This site on the target sets a mixed chemical problem. Acidic side chains (D22, E23, E139) lie close to basic ones (K31, R136, R144), with the aromatic rings of F21, Y30 and F103 between them. Around these run polar residues and exposed backbone, which a binder can reach only with well-placed hydrogen bonds. The target is a lysozyme from Pseudomonadota, an enzyme of the family that cuts bacterial cell walls. The binder is a nanobody, which meets it through three loops, CDR1, CDR2 and CDR3; both chains are numbered sequentially from their first residue. All structures and binding effects described here are computed estimates, and only experiment could confirm them.

Target: MLFGRKNKDIDIDQLREQLTFDEGKINEIYKDHLGYPTFGIGHLVLEGDPEYGLEVGTSVTEDRVVECFAKDVETVVEDCKKLHEGWEDYPQEVKQVIANMMFNMGLTRLSKFNKHNAALQCGDWPTAAIEGRDSRWYEQVTNRAERLMKRLEAL

Starting binder: QVQLQESGGGLVQAGGSLRLSCTASGRTFSDFAMGWFRQAPGKEREFVATVGPDGSWTDYADSVKGRFTISRDNAKNTVYLQMNSLKPEDTAVYYCAAGGGRPPRLAHQYDYWGQGTQVTVSS

The two are predicted to dock like this:
Amino acid sequence: MLFGRKNKDIDIDQLREQLTFDEGKINEIYKDHLGYPTFGIGHLVLEGDPEYGLEVGTSVTEDRVVECFAKDVETVVEDCKKLHEGWEDYPQEVKQVIANMMFNMGLTRLSKFNKHNAALQCGDWPTAAIEGRDSRWYEQVTNRAERLMKRLEAL
Amino acid sequence: QVQLQESGGGLVQAGGSLRLSCTASGRTFSDFAMGWFRQAPGKEREFVATVGPDGSWTDYADSVKGRFTISRDNAKNTVYLQMNSLKPEDTAVYYCAAGGGRPPRLAHQYDYWGQGTQVTVSS
Repeated sequence: MLFGRKNKDIDIDQLREQLTFDEGKINEIYKDHLGYPTFGIGHLVLEGDPEYGLEVGTSVTEDRVVECFAKDVETVVEDCKKLHEGWEDYPQEVKQVIANMMFNMGLTRLSKFNKHNAALQCGDWPTAAIEGRDSRWYEQVTNRAERLMKRLEAL
Repeated sequence: QVQLQESGGGLVQAGGSLRLSCTASGRTFSDFAMGWFRQAPGKEREFVATVGPDGSWTDYADSVKGRFTISRDNAKNTVYLQMNSLKPEDTAVYYCAAGGGRPPRLAHQYDYWGQGTQVTVSS
């Protein structure tokens, strides 16, 4: 019904809390697992960022971390909508899982999860979990990936 | 499906050196960042050092910079921690870890852990 039309949009506060755990929150420049300069909640330092070229250990303000996270989430949600035509109608929990995976992998990599994506688009959450586990991504970040796939199974 | 086994711990006098090794079994060793963490009695497990999957970059806790060197040999599925100029405060159980999460300083980003090896530095 029209009353109580909350949660059609992804809950940004829920996503931030979960990504803060999964990505960590470090208010200084550090190297990620591939050696790329990163800060805040998993924000990759880009050539256009004022932090580009700064040394590991350089402090980053909380306000800057919040700003970068907000922009990164906007990009993530935009990319989720590109990947999933039916995005607006997905349950909140499914949106949370997809956005977390998108934040971790990016559009190019996640778009190649053909069977996983097809299962999501059919509303077959158990099959989406099976297919997500059948991935190199799952092997690389097993604990995070298993937490996400269990959330799909629980639907 | 990665099993990690540390070795090389022991008792050493302050100022001395030890070299820890950690051998991985299973697939995809070269896909993981490898880390060393340590835990002293009554304290939380703390980050010591990490090395990227291809060995091209490393990071260290401030407390060990200049004294410890992490390295890896992907042909032998082995990561090393060379510990020089040891101090009594380096006494801890040292754990090897493997994972692909960001940031590699955080323990929960590592999915696989060894059983630990005791390092004791006497004064």

In the starting model, CDR3 does most of the work. Binder R102 forms a salt bridge with target E23, P103 and P104 cover target Y30, and D111 bonds to target T142 and N143. From CDR2, W57 lies across target residues K31 to G35. From CDR1, D31 pairs with target R136 and F32 rests on target Q140. This starting binder is the first incumbent, and each design below is built on the incumbent of its moment.

The first design carries D111E, near the end of CDR3. D111 packs against target V141, T142 and N143, and its side chain hydrogen-bonds to N143 and to the backbone of T142 and N143. Introduce D111E and what you get is a large predicted decline in binding. E111 keeps every hydrogen bond and loses only the packing on T142, so the contacts explain little of the drop. The charge is unchanged, which leaves the longer side chain as the likely problem. The incumbent stays.

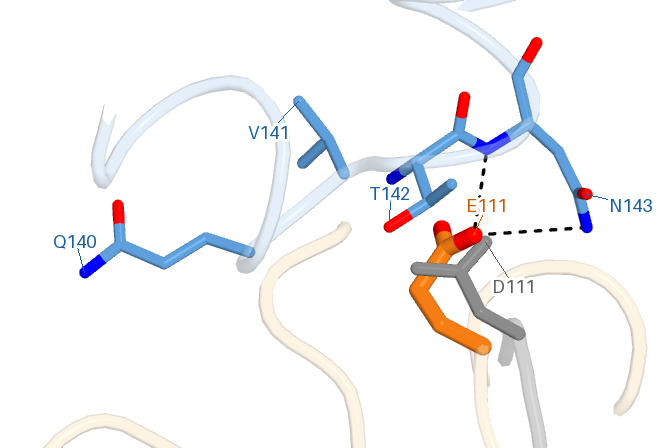
Close-up of D111E beside target Q140, V141, T142 and N143, with the old side chain in gray, the new one in orange and the target's residues in blue. These views use one predicted model apiece and draw its polar contacts as dashes; the text counts only contacts that most of the models share.

The next design carries R102I, in the middle of CDR3. R102 forms the salt bridge with target E23, packs on D32 and H33, and hydrogen-bonds to the backbone of F103. Engineered into the incumbent, R102I is predicted to loosen binding greatly. The model finds no reliable placement for I102. Isoleucine has no charge to offer E23, which probably accounts for much of the loss. R102 is retained.

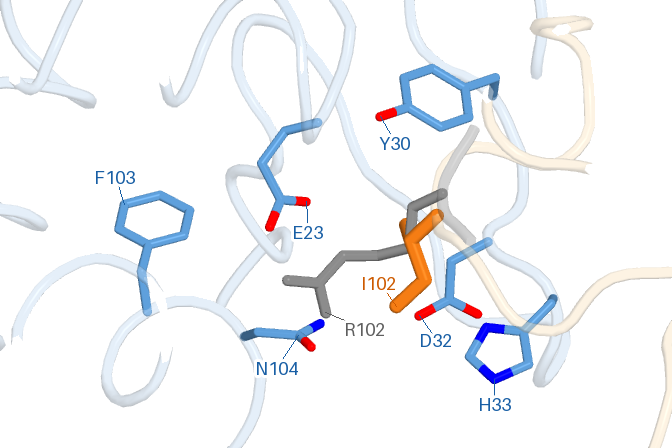
Close-up of R102I, with target E23, Y30, D32, H33, F103 and N104.

A33L changes CDR1, where the small A33 makes only slight contact with target H33. Re: A33L on this binder, the prediction is binding about as tight as the incumbent's. L33 packs properly on H33, but P104 gives up its own packing on that residue. The larger greasy side chain thus seems to replace a contact more than add one. The incumbent does not change.

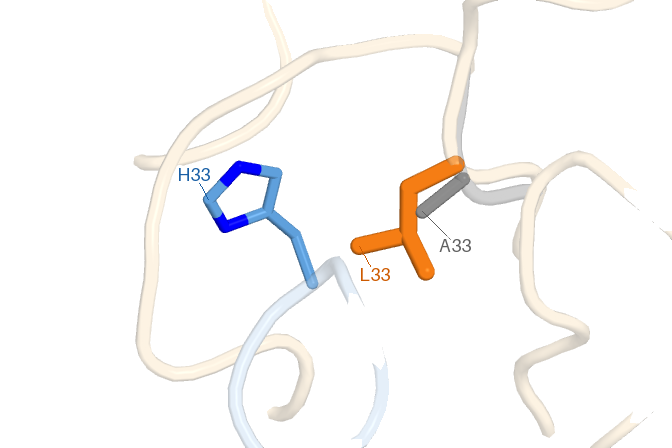
Close-up of A33L at target H33.

Four substitutions come together in W57Y + P103S + P104Y + Q109H. W57 spans target K31 to G35, P103 packs on I26 and Y30, P104 packs on Y30, D32 and H33, and the Q109 side chain hydrogen-bonds to the backbone of D22. Grafting all four onto the incumbent is predicted to loosen its grip on the target severely. None of the new residues has a dependable modelled position. With four contact residues altered at once, the loss cannot be assigned to any one of them. The design is dropped.

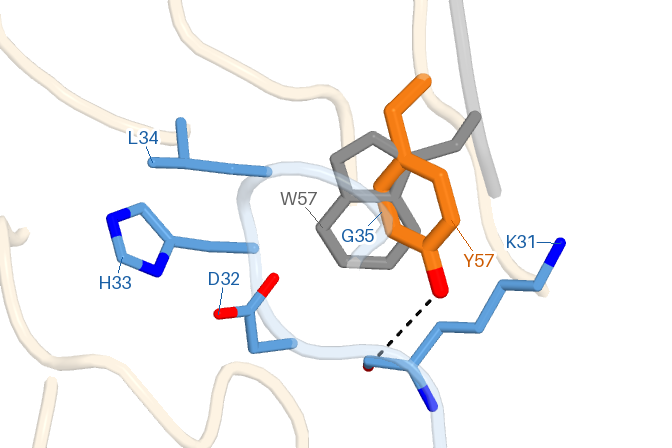
Close-up of W57Y from the four-substitution design, with target K31, D32, H33, L34 and G35.

D111R returns to the CDR3 aspartate that bonds to target T142 and N143. Within the binder, the D111R change is expected to decrease affinity for the target sharply. R111 has no trustworthy placement in the model. The substitution swaps a compact negative side chain for a long positive one, so both size and charge are probably wrong here. D111 stays in the incumbent.

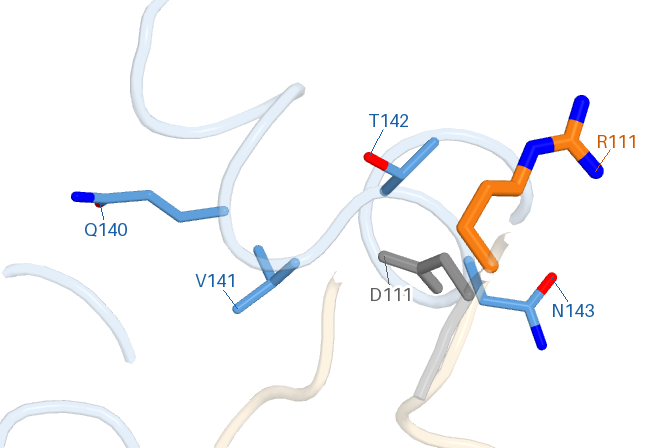
Close-up of D111R, with target Q140, V141, T142 and N143.

G100I adds a side chain to a CDR3 glycine whose backbone hydrogen-bonds to target H33 and to the backbone of Q140. As a variant of the incumbent, G100I is predicted to be a far weaker binder. The model cannot place I100 with confidence. A bulky, branched side chain probably does not fit where the binder's backbone runs this close to the target. G100 remains.

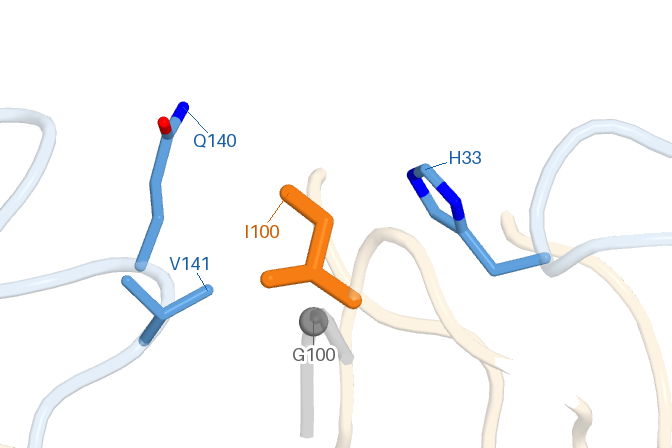
Close-up of G100I, with target H33, Q140 and V141.

P104L alters the CDR3 proline that packs on target Y30, D32 and H33. Introduce P104L and what you get is a large predicted drop in binding. L104 is not placed reliably, so its contacts cannot be read. Leucine is hydrophobic too, so greasiness alone does not seem to be enough; proline's rigidity may matter. The incumbent keeps P104.

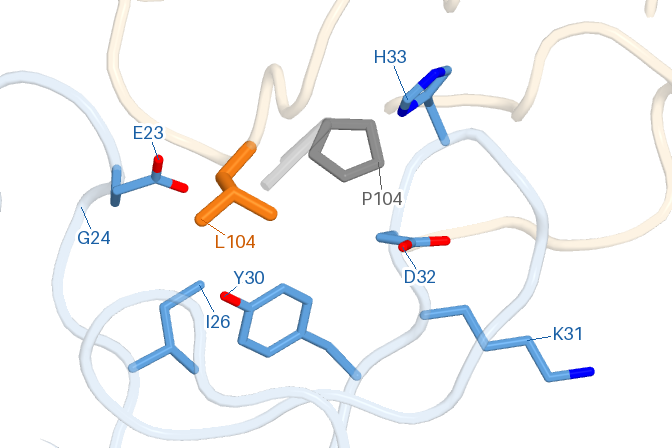
Close-up of P104L, with target E23, G24, I26, Y30, K31, D32 and H33.

Another four-part design combines W57H + G101N + P104K + H108I. W57 and P104 make the packing contacts already described, and G101 only grazes target H33 and V141. H108 packs on F21 and hydrogen-bonds to its backbone. Engineered into the incumbent, the set is predicted to loosen binding by a wide margin. No replacement settles into a credible position. P104 has already proved sensitive on its own, but the shares of the other three remain unknown. The incumbent stands.

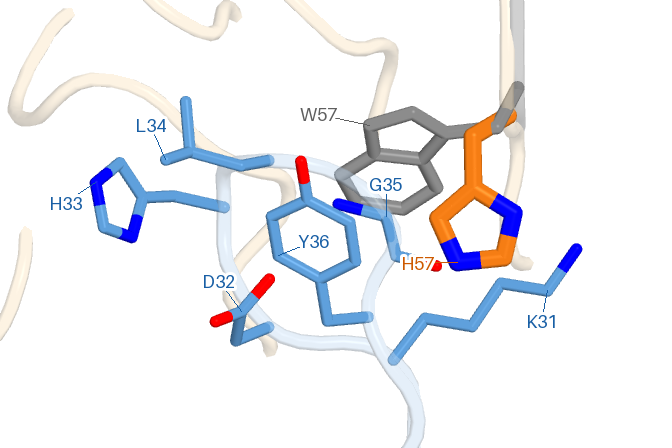
Close-up of W57H from the four-substitution design, laid onto the earlier design's pose, with target K31, D32, H33, L34, G35 and Y36.

G101D tests the neighboring glycine alone, which has only marginal contact with target H33 and V141. Re: G101D on this binder, the prediction is much looser binding. D101 has no clear modelled position. Since G101 contributes little contact itself, the likely cause is the burden of a new charged side chain in a close-packed spot. G101 is kept.

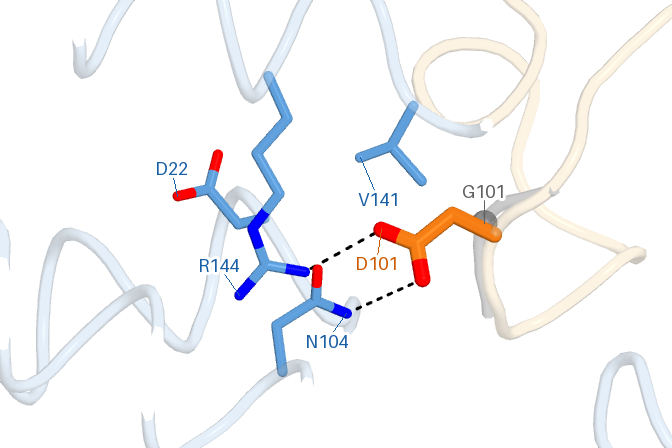
Close-up of G101D, with target D22, N104, V141 and R144.

D31G removes the CDR1 side chain that forms a salt bridge with target R136. Grafting D31G onto the incumbent leaves its predicted grip on the target about the same. G31 has no lasting contact with the target, and the salt bridge is gone. That charge pair therefore seems to contribute little in this version of the binder. With no gain to justify the change, D31 stays.

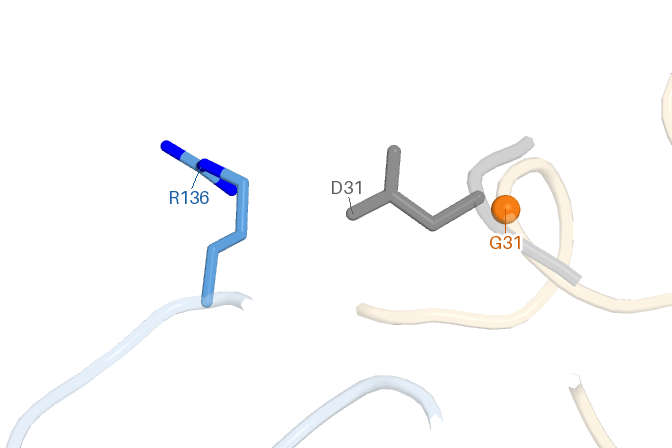
Close-up of D31G at target R136.

W57Y + P103A + H108N + Y110D changes one CDR2 residue and three in CDR3. W57 packs along target K31 to G35, P103 packs on I26 and Y30, H108 contacts F21, and Y110 only brushes N143. Within the binder, this combined change is expected to decrease affinity for the target heavily. The model gives no firm position for any of the four new residues. W57Y has now appeared in two such sets, yet neither isolates it. The incumbent is unchanged.

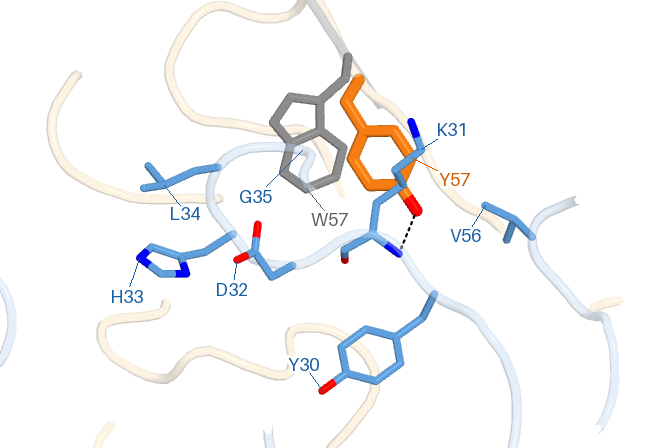
Close-up of W57Y from this combined design, with target Y30, K31, D32, H33, L34, G35 and V56.

G52L + R102N + Q109W + D111Q again spans CDR2 and CDR3. G52 touches target H33 only lightly, R102 holds E23, Q109 bonds to the backbone of D22, and D111 bonds to T142 and N143. As a variant of the incumbent, this design is predicted to be a far weaker binder. None of its new side chains is confidently placed. N102 and Q111 both lack the charge of the residues they replace, a probable contributor, though the set does not separate the effects. All four original residues remain.

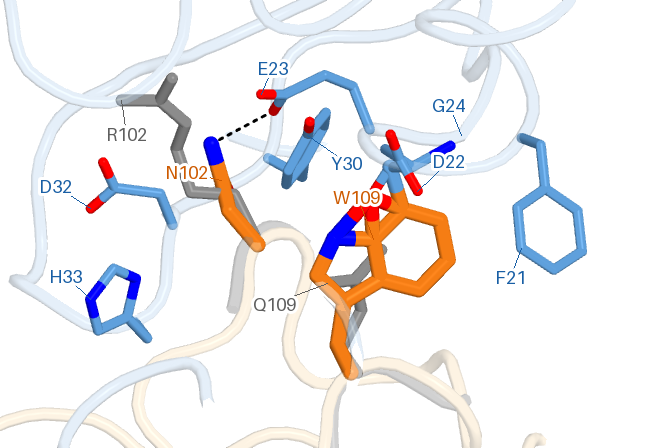
Close-up of R102N and Q109W, with target F21, D22, E23, G24, Y30, D32 and H33.

P103S is tested by itself, replacing the CDR3 proline that packs on target I26 and Y30. Introduce P103S and what you get is a clear predicted improvement in binding. The S103 side chain hydrogen-bonds to Y30 and to the backbone of E23, and still packs on Y30. R102 gains a bond to the backbone of N104, while G100, R102 and P104 each lose a contact. Serine's small polar side chain can form hydrogen bonds that proline's cannot, a likely reason for the gain. P103S is carried forward in the new incumbent.

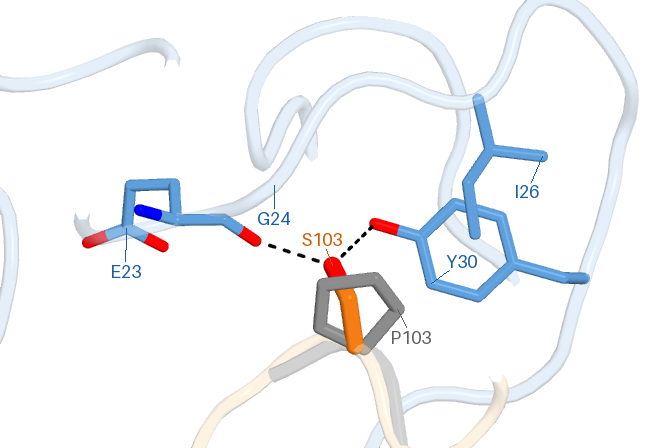
Close-up of P103S, with target E23, G24, I26 and Y30.

L106F enlarges a CDR3 side chain that packs on target G24 and I26. Engineered into the incumbent, L106F is predicted to preserve binding at about the same level. F106 packs on the same two residues. Nearby, R102 gains a backbone-to-backbone bond with H33 and packing on G42, but loses its bond to the backbone of N104. The aromatic ring appears to do the same job as leucine. L106 stays.

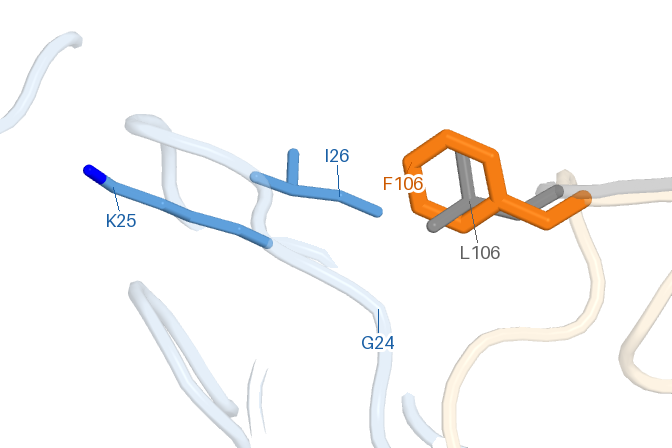
Close-up of L106F, with target G24, K25 and I26.

P53T falls in CDR2, where P53 has only a glancing contact with target H33. Re: P53T on this binder, the prediction is clearly tighter binding than the incumbent's. T53 packs on H33 and L34, and its backbone hydrogen-bonds to the backbone of H33. D31 now also bonds to and packs on Q140, and A33 packs on H33, while W57 withdraws from D32 and H33. The probable benefit is that a nearly idle position now makes real contact. P53T joins P103S in the incumbent.

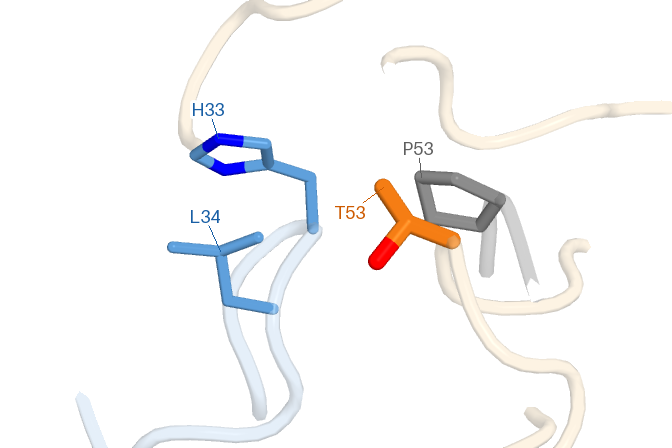
Close-up of P53T, with target H33 and L34.

D31G + G100N + R102Y + Y112A changes four residues in CDR1 and CDR3. In this incumbent D31 contacts target R136 and Q140, G100 makes backbone bonds to H33 and Q140, R102 pairs with E23 and bonds to the backbone of G42, F103 and N104, and Y112 bonds to T142. Grafting the set onto the incumbent is predicted to loosen its grip on the target profoundly. N100 and Y102 do make new contacts, but G31 and A112 hold nothing steadily. F32 also leaves E139 and Q140, and T53 loses its backbone bond. Y102 cannot replace arginine's charge opposite E23, a plausible part of the loss. The incumbent is retained.

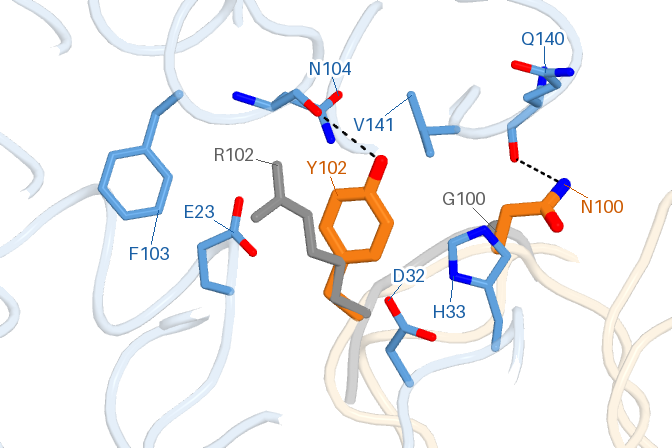
Close-up of R102Y and G100N, with target E23, D32, H33, F103, N104, Q140 and V141.

G100A makes the smallest possible addition to the glycine whose backbone bonds to target H33 and Q140. Within the binder, the G100A change is not expected to alter affinity for the target noticeably. A100 packs on Q140, though the two backbone bonds are no longer seen. Y112 gains a bond to the backbone of E139, and F32 loses its packing there. A single methyl group is probably small enough to be tolerated. For now, G100 remains.

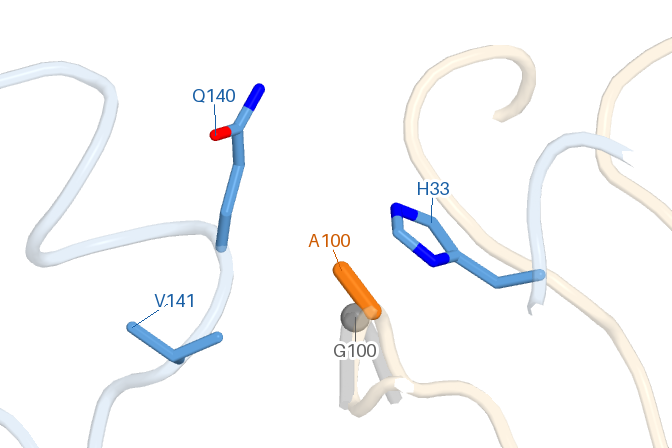
Close-up of G100A, with target H33, Q140 and V141.

F32Y + G52S + G100A + H108N combines changes in all three loops. F32 packs on target E139 and Q140, G52 lightly touches H33, G100 makes its two backbone bonds, and H108 packs on F21 and bonds to its backbone. As a variant of the incumbent, this design is predicted to be a plainly stronger binder. The Y32 side chain bonds to the backbone of E139 and still packs on Q140. A100 packs on Q140 and keeps the backbone bond to H33, N108 keeps only the bond to F21's backbone, and S52 still makes only light contact. Y112 also bonds to the backbone of E139. Tyrosine's added hydroxyl offers a likely reason, but the four effects are not separated. All four substitutions are adopted.

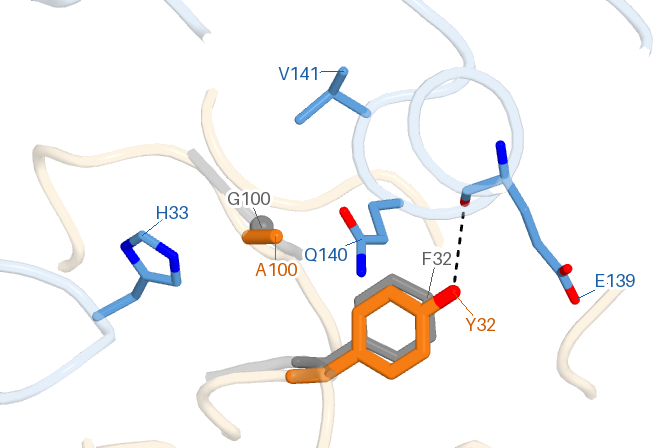
Close-up of G100A and F32Y, with target H33, E139, Q140 and V141.

This last design is the best overall, and is predicted to bind far better than the starting binder. It carries F32Y, G52S, P53T, G100A, P103S and H108N.

Best design: QVQLQESGGGLVQAGGSLRLSCTASGRTFSDYAMGWFRQAPGKEREFVATVSTDGSWTDYADSVKGRFTISRDNAKNTVYLQMNSLKPEDTAVYYCAAGAGRSPRLANQYDYWGQGTQVTVSS

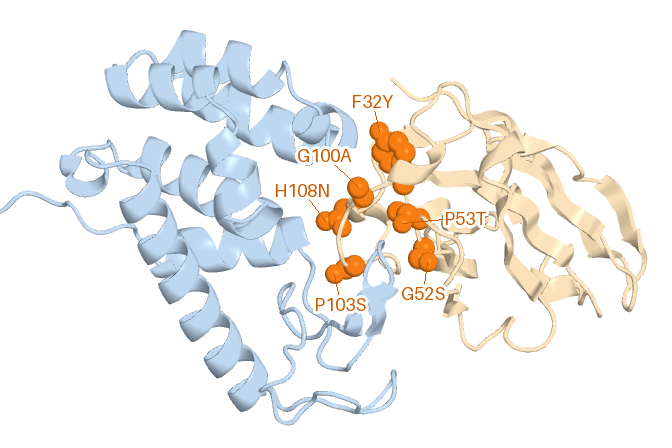
The whole complex, with the target in pale blue, the binder in pale orange, and the side chains that differ from the start as orange spheres.

The predictions favor a binder that anchors both ends of CDR3. At 111 they favor aspartate, facing target T142 and N143: glutamate and arginine each fail alone, and glutamine fails within a set. At 102 they favor arginine, paired with E23; isoleucine fails alone, and asparagine and tyrosine fail only in combinations. Between these anchors, P104 suits the surface of Y30, D32 and H33, and leucine does not replace it. Serine at 103 adds hydrogen bonds beside Y30, and threonine at 53 brings CDR2 onto H33 and L34.

Space is tight at 100 and 101. Position 100 accepts alanine but not isoleucine, and 101 does not accept aspartate. Positions 33 and 106 are more forgiving, since a larger hydrophobic residue changes little at either. Tyrosine at 32 looks promising for reaching E139, and asparagine at 108 is compatible with strong predicted binding, but neither has been tested alone. W57 is best left in place, with the caution that its replacements appear only in failing sets. The main things to avoid are bulk at the CDR3 glycines, loss of charge at 102, and any change in length or charge at 111.